# Designing a minibinder against coactosin-like protein

An arginine stands out from one helix of coactosin-like protein, a small actin-binding protein, its long charged side chain contrasting with the glycine and alanine nearby. A 64-residue minibinder is modelled against this helix and its surroundings. All structures and effects described here are computational predictions, and none has been checked by experiment.

Target sequence: MATKIDKEACRAAYNLVRDDGSAVIWVTFKYDGSTIVPGEQGAEYQHFIQQCTDDVRLFAFVRFTTGDAMSKRSKFALITWIGENVSGLQRAKTGTDKTLVKEVVQNFAKEFVISDRKELEEDFIKSELKKAGGANYDAQTE

Starting binder sequence: QNFENLSKSEYYEALLQLLLAMTEEAKKTGNIRRVYEIIRYFFPDDPKEAEAWGAYILELYEEQ

This is the structural model for those sequences.
């Protein structure tokens, strides 16, 4: 069965994370059968990491605050988590299904494909986002 | 090994892209047998994985 995505629900979750007034800084998108739907959401980054176990595959849209005290900036990442115990076929399908997620999750500084929980560490992600944003919106950090 | 530089996900994505391309060609010829032969080549000791890939490829082959 070809993968589908609930675009309306997933876009609402995406917009919630993009809303600077919202306390929600992350949302996951999970498989419900052959359909990608919103999963969990939260205000604590560590609670997102707790979702990323060895037997799980998911997508996440996450807001990070970077910069110094005078020019804090929100940068967004699309994270694809693929646990080490996920089958080869599921890995392949997850990689191709990112295209559907990107129809909804349109603005982010960088995407990550991660299978190692150490690569989910907040400081590592922030460092990578700082590098990735230089082309468009990091002119101030030079 | 040379392939140790690819993540698991990159490896299986590349395999799927190869099999998808071969499946589109098989739709033109009406012969999917070679695609199954490649699947068995990549999973010689994992019949459950090979069966899962084969079932998925057959599903795509029969679309439209």
């Amino acid at each position: 069965m070809a993968t589908k995505i609930d675009k309306e629900a997933c876009r609402a979750a995406y917009n919630l994370v993009r809303d600077d007034g919202s306390a929600v800084i992350w949302v996951t998108f999970k498989y419900d059968g052959s359909t990608i739907v919103p999963g969990e959401q939260g205000a604590e980054y560590q609670h997102f990491i707790q979702q990323c176990t060895d037997d799980v595959r998911l997508f996440a849209f996450v807001r990070f605050t970077t910069g110094d005290a005078m020019s804090k900036r929100s940068k967004f990442a699309l994270i694809t988590w693929i646990g080490e115990n996920v089958s080869g076929l599921q890995r392949a399908k997850t990689g191709t299904d990112k295209t559907l997620v990107k129809e909804v999750v349109q603005n982010f500084a960088k995407e990550f494909v991660i299978s190692d929980r150490k690569e989910l560490e907040e400081d590592f992600i922030k460092s990578e986002l700082k590098k990735a944003g230089g082309a468009n919106y990091d002119a101030q950090t030079e | 090994q040379n392939f140790e530089n690819l993540s698991k996900s990159e490896y299986y994505e590349a395999l799927l892209q190869l099999l998808l391309a071969m499946t589109e060609e098989a739709k033109k010829t009406g012969n999917i047998r070679r695609v199954y032969e490649i699947i068995r080549y990549f999973f010689p000791d994992d019949p459950k994985e090979a069966e899962a890939w084969g079932a998925y490829i057959l599903e795509l082959y029969e679309e439209q």

In the starting model, the binder's helix 1 (K8, S9, Y12, E13, L16) faces the arginine, target R91, and the helical surface around it. Helix 3 (E49, W53, Y56, E59) meets target G88, L89, A92 and K93 and reaches the N-terminal M1. Each mutant is compared with the parent sequence, meaning the best design up to that point. Swaps always refer to the binder.

## 1. Y12K and E63I

This mutant underperforms badly in silico. Binder Y12 normally lies against target G88, R91 and A92, while E63, in the binder's tail, only grazes target A2. The mutant cannot be placed with confidence, so its contacts are unknown. Losing a flat ring and putting a positive charge beside R91 is a plausible cause.

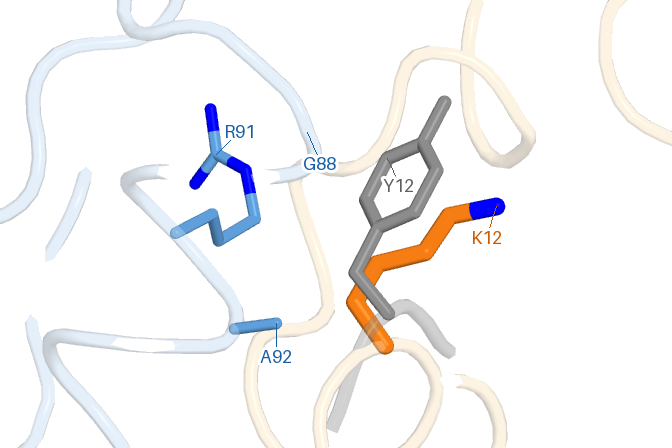
Y12K near target G88, R91 and A92, with the old side chain gray, the new one orange and target residues blue. Only one of the repeated predictions is pictured each time, with dashes for its possible hydrogen bonds; the discussion ignores those that don't recur across predictions.

## 2. Y12R and E49Q

The predicted effect is strongly negative, again with no reliable pose. Arginine also brings a positive charge toward target R91. Meanwhile E49Q neutralizes a helix 3 carboxylate that hydrogen-bonds to the backbone of target G88 and L89. Either swap could be responsible.

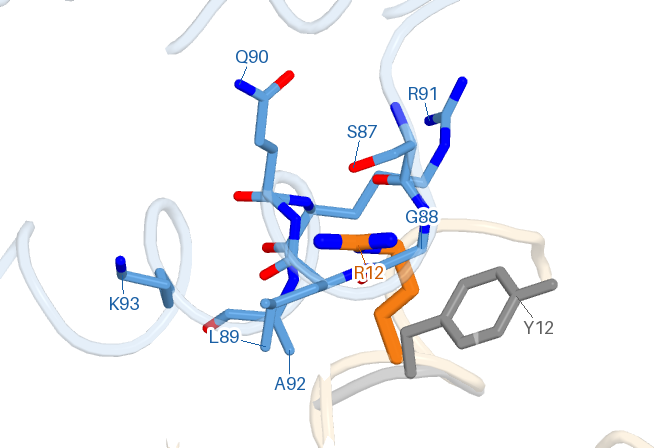
Y12R, overlaid on the parent's pose, with target residues S87 through K93.

## 3. L16V and E59D

The modelled interface deteriorates, and the binder's position becomes uncertain. In the parent, L16 rests on target A92, and E59 lies against target M1 and hydrogen-bonds to its backbone. Both swaps keep the chemistry but shorten the side chain, so lost reach may be the problem.

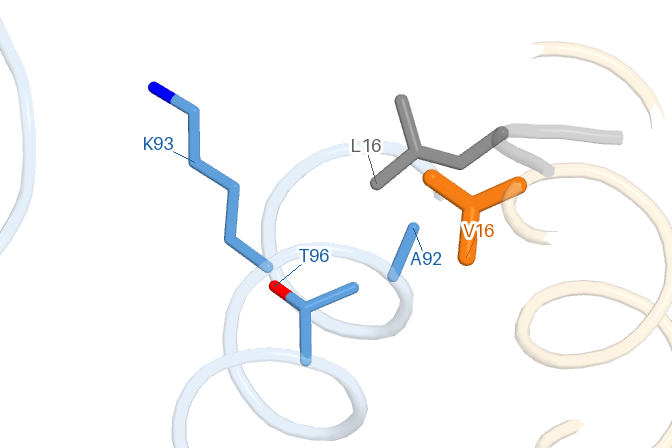
L16V with target A92, K93 and T96.

## 4. K8D and W53K

The pair underperforms by a wide margin in silico and yields no trustworthy pose. K8D reverses a charge that forms a salt bridge with target E84. W53K replaces the aromatic ring covering target G88, L89 and A92 with a flexible, charged chain that probably suits this nonpolar patch poorly.

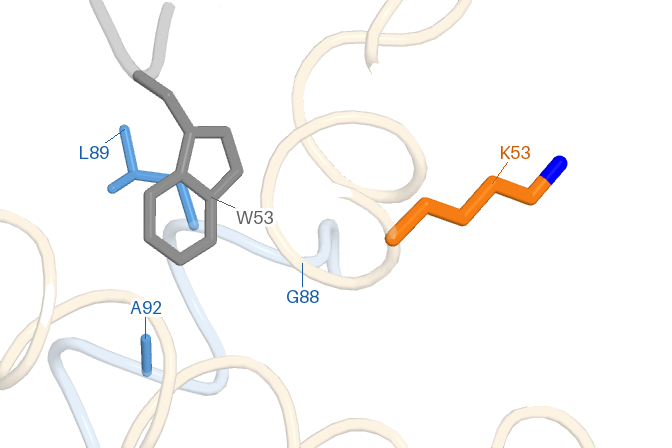
W53K, overlaid on the parent's pose, with target G88, L89 and A92.

## 5. A52L and E63K

The predicted effect is essentially neutral, so the parent sequence stays. Binder A52 skims target L89, and the larger leucine only skims S87 and L89. K63 brushes target M1 in place of A2, and binder E49 gains contact with G88. Both swapped positions appear peripheral.

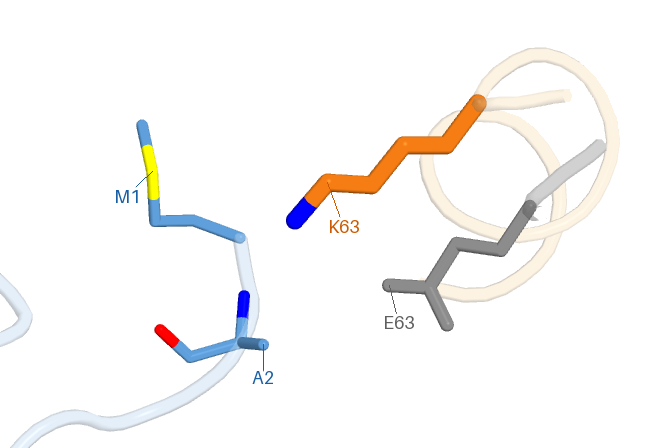
E63K beside target M1 and A2.

## 6. Y12N and Y56N

Here the modelled interface deteriorates sharply, leaving no dependable pose. Binder Y12 gives up the ring that covers target G88, R91 and A92, and Y56 the ring that lies along L89 and K93. Small, polar asparagines are unlikely to replace that much surface.

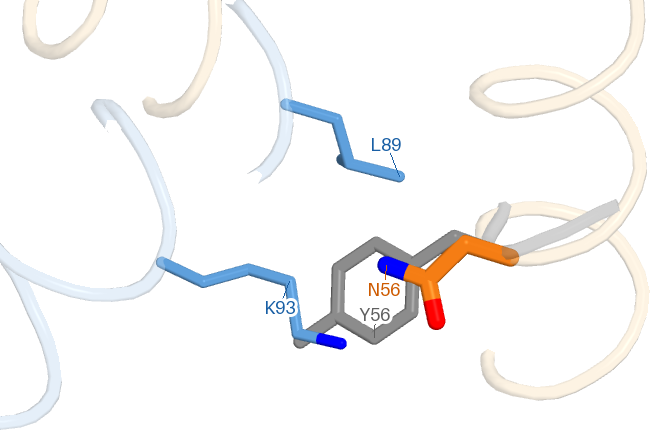
Y56N, overlaid on the parent's pose, with target L89 and K93.

## 7. S9N and A21R

This mutant outperforms the parent by a wide margin in silico. Binder S9 hydrogen-bonds only to target R91. Asparagine keeps a bond to R91, adds one to S115, and nestles against R91 and V113. Its amide can both donate and accept hydrogen bonds, linking the target's helix to a neighbouring strand and loop.

Position 21 makes no lasting target contact before or after, so S9N is the likelier source of the gain, though it is not tested alone. Both swaps enter the parent sequence.

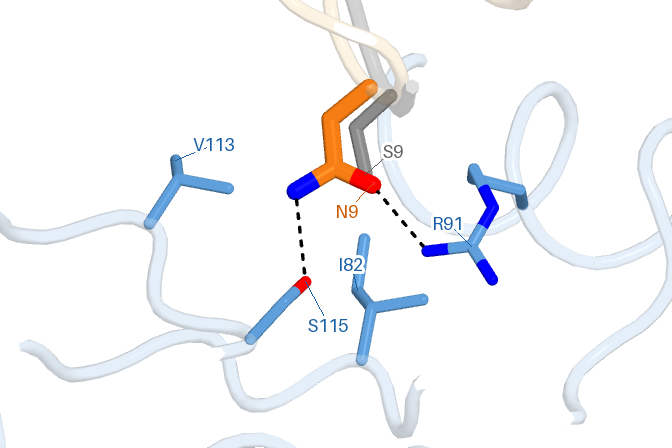
S9N among target I82, R91, V113 and S115.

## 8. Y56D and E63N

A large negative effect is predicted. Binder D56 still touches target L89 and forms a salt bridge with K93, and E13 gains contact with target T96. N63 loses its faint contact with M1 and A2. An exposed salt bridge is probably poor compensation for a ring lying along the nonpolar stem of K93.

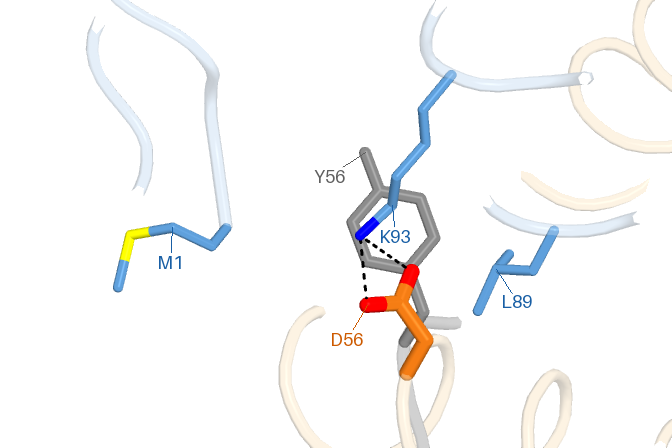
Y56D with target M1, L89 and K93.

## 9. N9D and Q17M

The mutant underperforms in silico. Binder D9 forms a salt bridge with target R91 and stays against V113, but loses the hydrogen bond to S115 and the snug fit against R91. M17, like the glutamine before it, only grazes target T96. Asparagine's wider network seems more valuable than charge pairing.

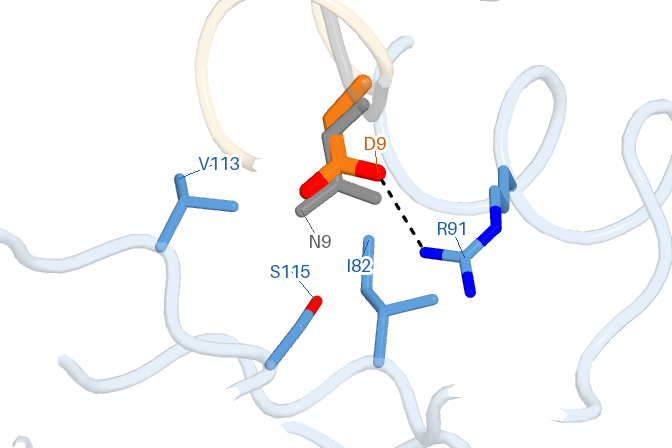
N9D among target I82, R91, V113 and S115.

## 10. Y56W and E63W

The modelled interface deteriorates. Binder W56 meets target L89 and K93 just as tyrosine does, W63 makes no steady contact, and E13 picks up target T96. These contacts do not explain the decline, but the added bulk brings no evident benefit.

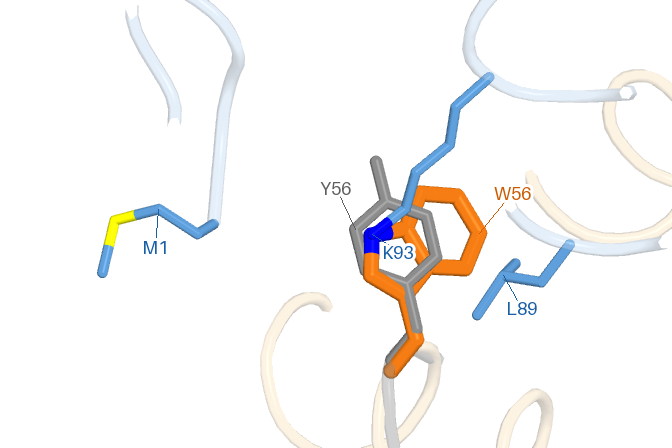
Y56W with target M1, L89 and K93.

## 11. Y12H and E13G

The predicted effect is strongly negative. Binder H12 still touches target G88, R91 and A92, though with a smaller, more polar ring. G13 loses the glutamate's contact with G95 and merely brushes A92. Binder K8 regains a hydrogen bond to the E84 backbone. Reduced coverage could explain the loss, as could glycine's tendency to destabilize helices.

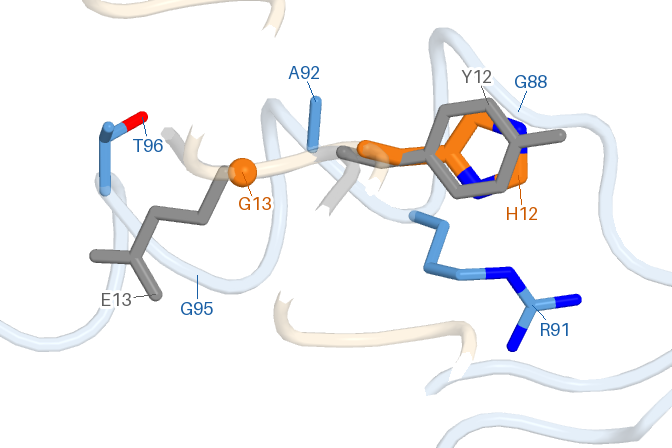
Y12H and E13G facing target G88, R91, A92, G95 and T96.

## 12. E13F and E59Q

In silico, this mutant is about level with the parent, which is retained. Binder F13 extends its contact from target G95 to T96. However, Q59 loses the backbone hydrogen bond to M1 and hardly meets that residue, and binder L16 loses a contact it has acquired with K93. Gains and losses may cancel.

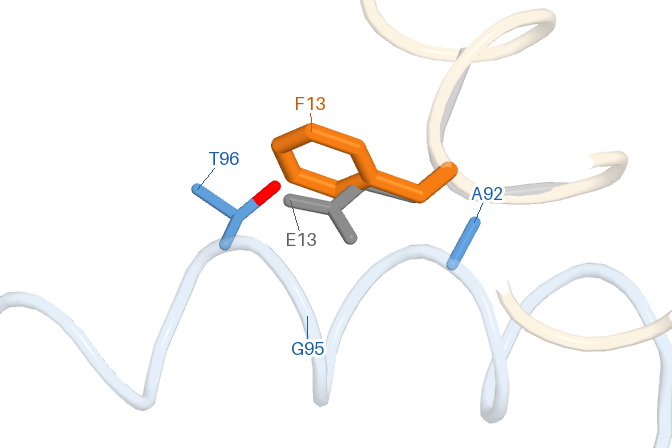
E13F over target A92, G95 and T96.

## 13. E13H and E49T

The modelled interface deteriorates. Binder H13 covers target G95 and T96, and Q17 gains a hydrogen bond to T96, but N9 fits less closely against R91. T49 loses the hydrogen bonds to the backbone of G88 and L89.

Backbone NH groups at the start of a helix lack partners within it, and a glutamate can cap them. Losing that cap is the likelier cost, since histidine at 13 makes the same contacts as the apparently tolerated phenylalanine.

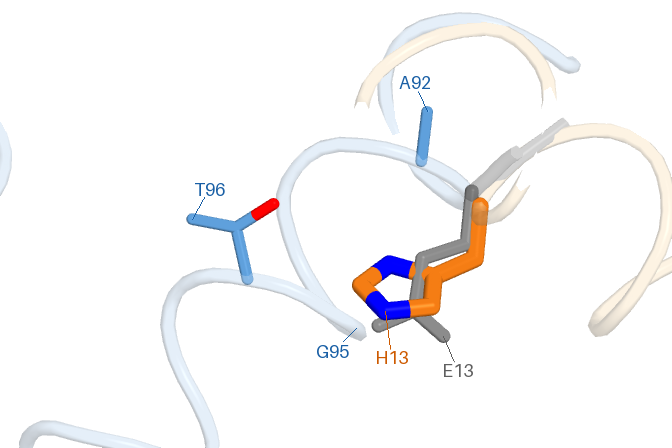
E13H over target A92, G95 and T96.

## 14. Q17R and F43L

The predicted effect is positive. Binder Q17 only grazes target T96, whereas the longer arginine settles against it, plausibly extending the interface along the target helix. Position 43, in a binder loop, has no steady target contact either way, although an indirect contribution remains possible. Both swaps join the parent sequence.

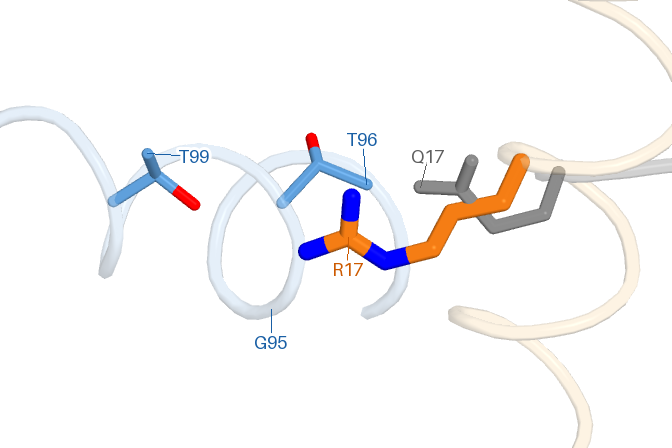
Q17R near target G95, T96 and T99.

## 15. N9D and E13Q

This combination underperforms heavily in silico. Binder D9 again makes a salt bridge with target R91, now losing both S115 and V113. Q13 keeps contact with G95 and adds A92. Aspartate has now accompanied a decline alongside different swaps, which suggests that position 9 needs more than a partner for the arginine's charge.

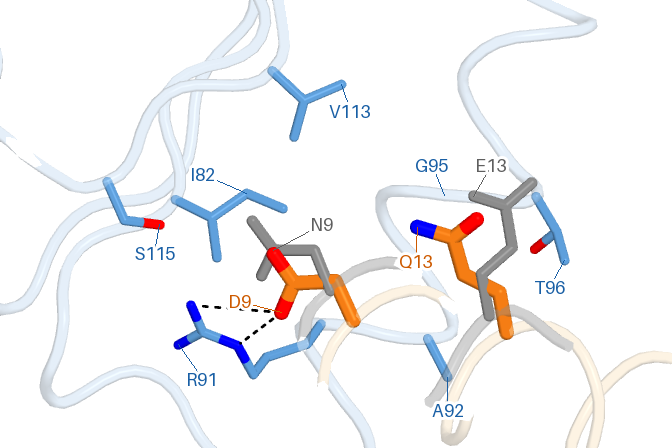
N9D and E13Q with target I82, R91, A92, G95, T96, V113 and S115.

## 16. Y12D and A52M

The modelled interface deteriorates severely. Binder D12 still touches target G88, R91 and A92 and adds a salt bridge with R91. M52 leans on target S87, binder E49 loses its close fit against G88, and E63 gains a hydrogen bond to the A2 backbone.

Methionine may disturb its neighbours. Still, positive, neutral and negative replacements for Y12 all appear in poor mutants, pointing to the lost tyrosine ring as the common cause.

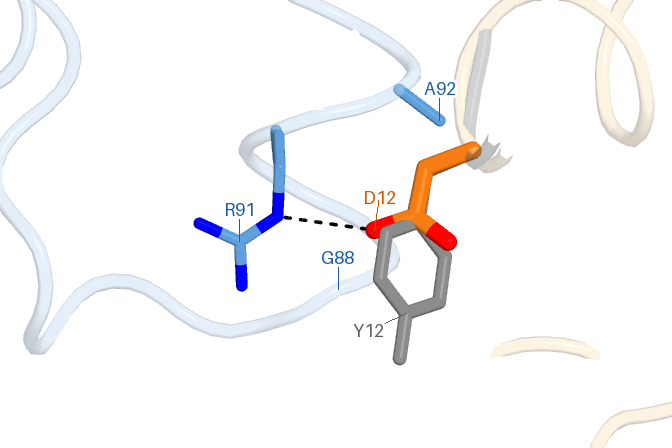
Y12D with target G88, R91 and A92.

## 17. N9Q and L16Y

A negative effect is predicted. Binder Q9 touches target R91 and hydrogen-bonds to its backbone but loses S115 and V113, so the longer amide seems to overshoot. Y16 adds target L89 to the A92, K93 and T96 that leucine now contacts. Neighbouring binder R17 loses T96, however, perhaps through crowding.

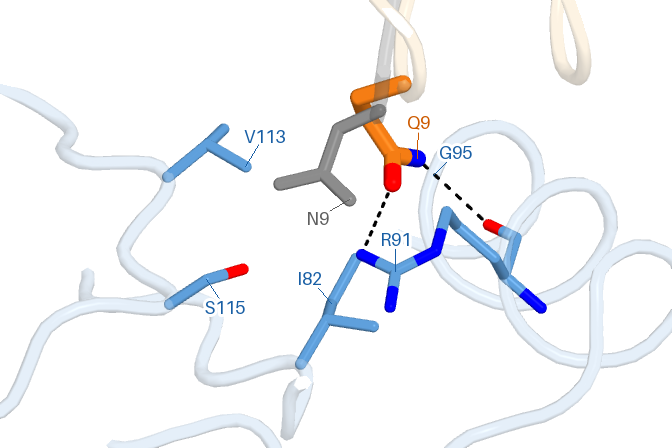
N9Q with target I82, R91, G95, V113 and S115.

## 18. K8R and W53F

The mutant outperforms the parent in silico. Binder R8 stays against target R91, despite their like charges, and gives up lysine's salt bridge with E84. F53 covers G88, L89 and A92 as tryptophan does, and binder R17 gains a hydrogen bond to target T99.

Arginines can stack their flat ends together, and a smaller ring may sit more easily on this patch, but the contacts do not reveal which swap helps. Both are kept.

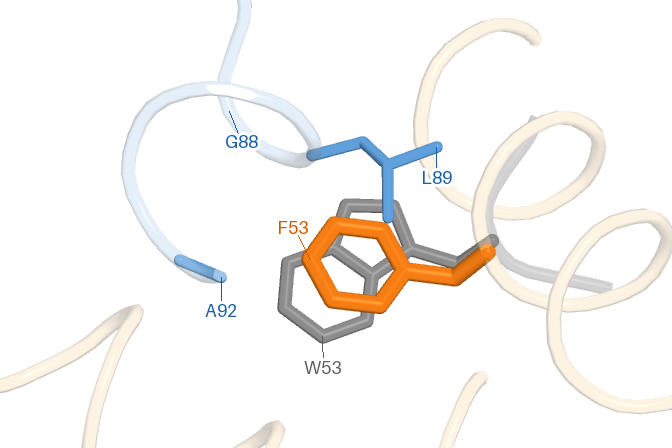
W53F over target G88, L89 and A92.

## The resulting design

Mutant 18 is the best design overall. It carries K8R, S9N, Q17R, A21R, F43L and W53F, greatly outperforms the starting binder in silico, and has a confidently predicted interface. In its model, binder E13 also forms a salt bridge with target K98, and L60 rests against target M1 and A2.

Final binder sequence: QNFENLSRNEYYEALLRLLLRMTEEAKKTGNIRRVYEIIRYFLPDDPKEAEAFGAYILELYEEQ

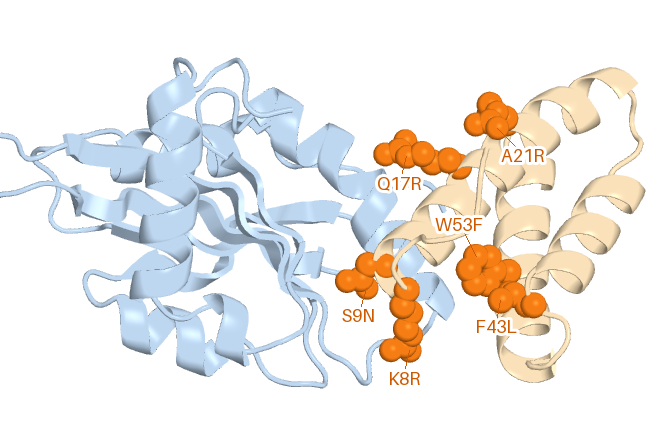
The final complex, with the target pale blue, the binder pale orange and side chains that differ from the start shown as orange spheres.

## What this target wants from a binder

The predictions favor broad, uncharged side chains over the target's G88, L89 and A92 patch and the stems of R91 and K93: tyrosine at binder position 12, phenylalanine or tryptophan at 53, tyrosine at 56 and leucine at 16.

Around that core, they favor polar groups with the right reach. Asparagine at 9 links target R91, V113 and S115, glutamate at 49 caps the backbone of G88 and L89, and arginine at 17 reaches T96 and T99. Arginine at 8 is accommodated beside R91, and glutamate at 59 holds the M1 backbone. Positions 13, 52 and 63 appear more permissive.

The models argue against trading aromatic rings for salt bridges, charging or lengthening position 9, shortening position 49, placing glycine at 13, and enlarging 16 or 56. Because every swap is made in a pair, these preferences are inferences, firmest where several mutants agree, as at positions 9 and 12.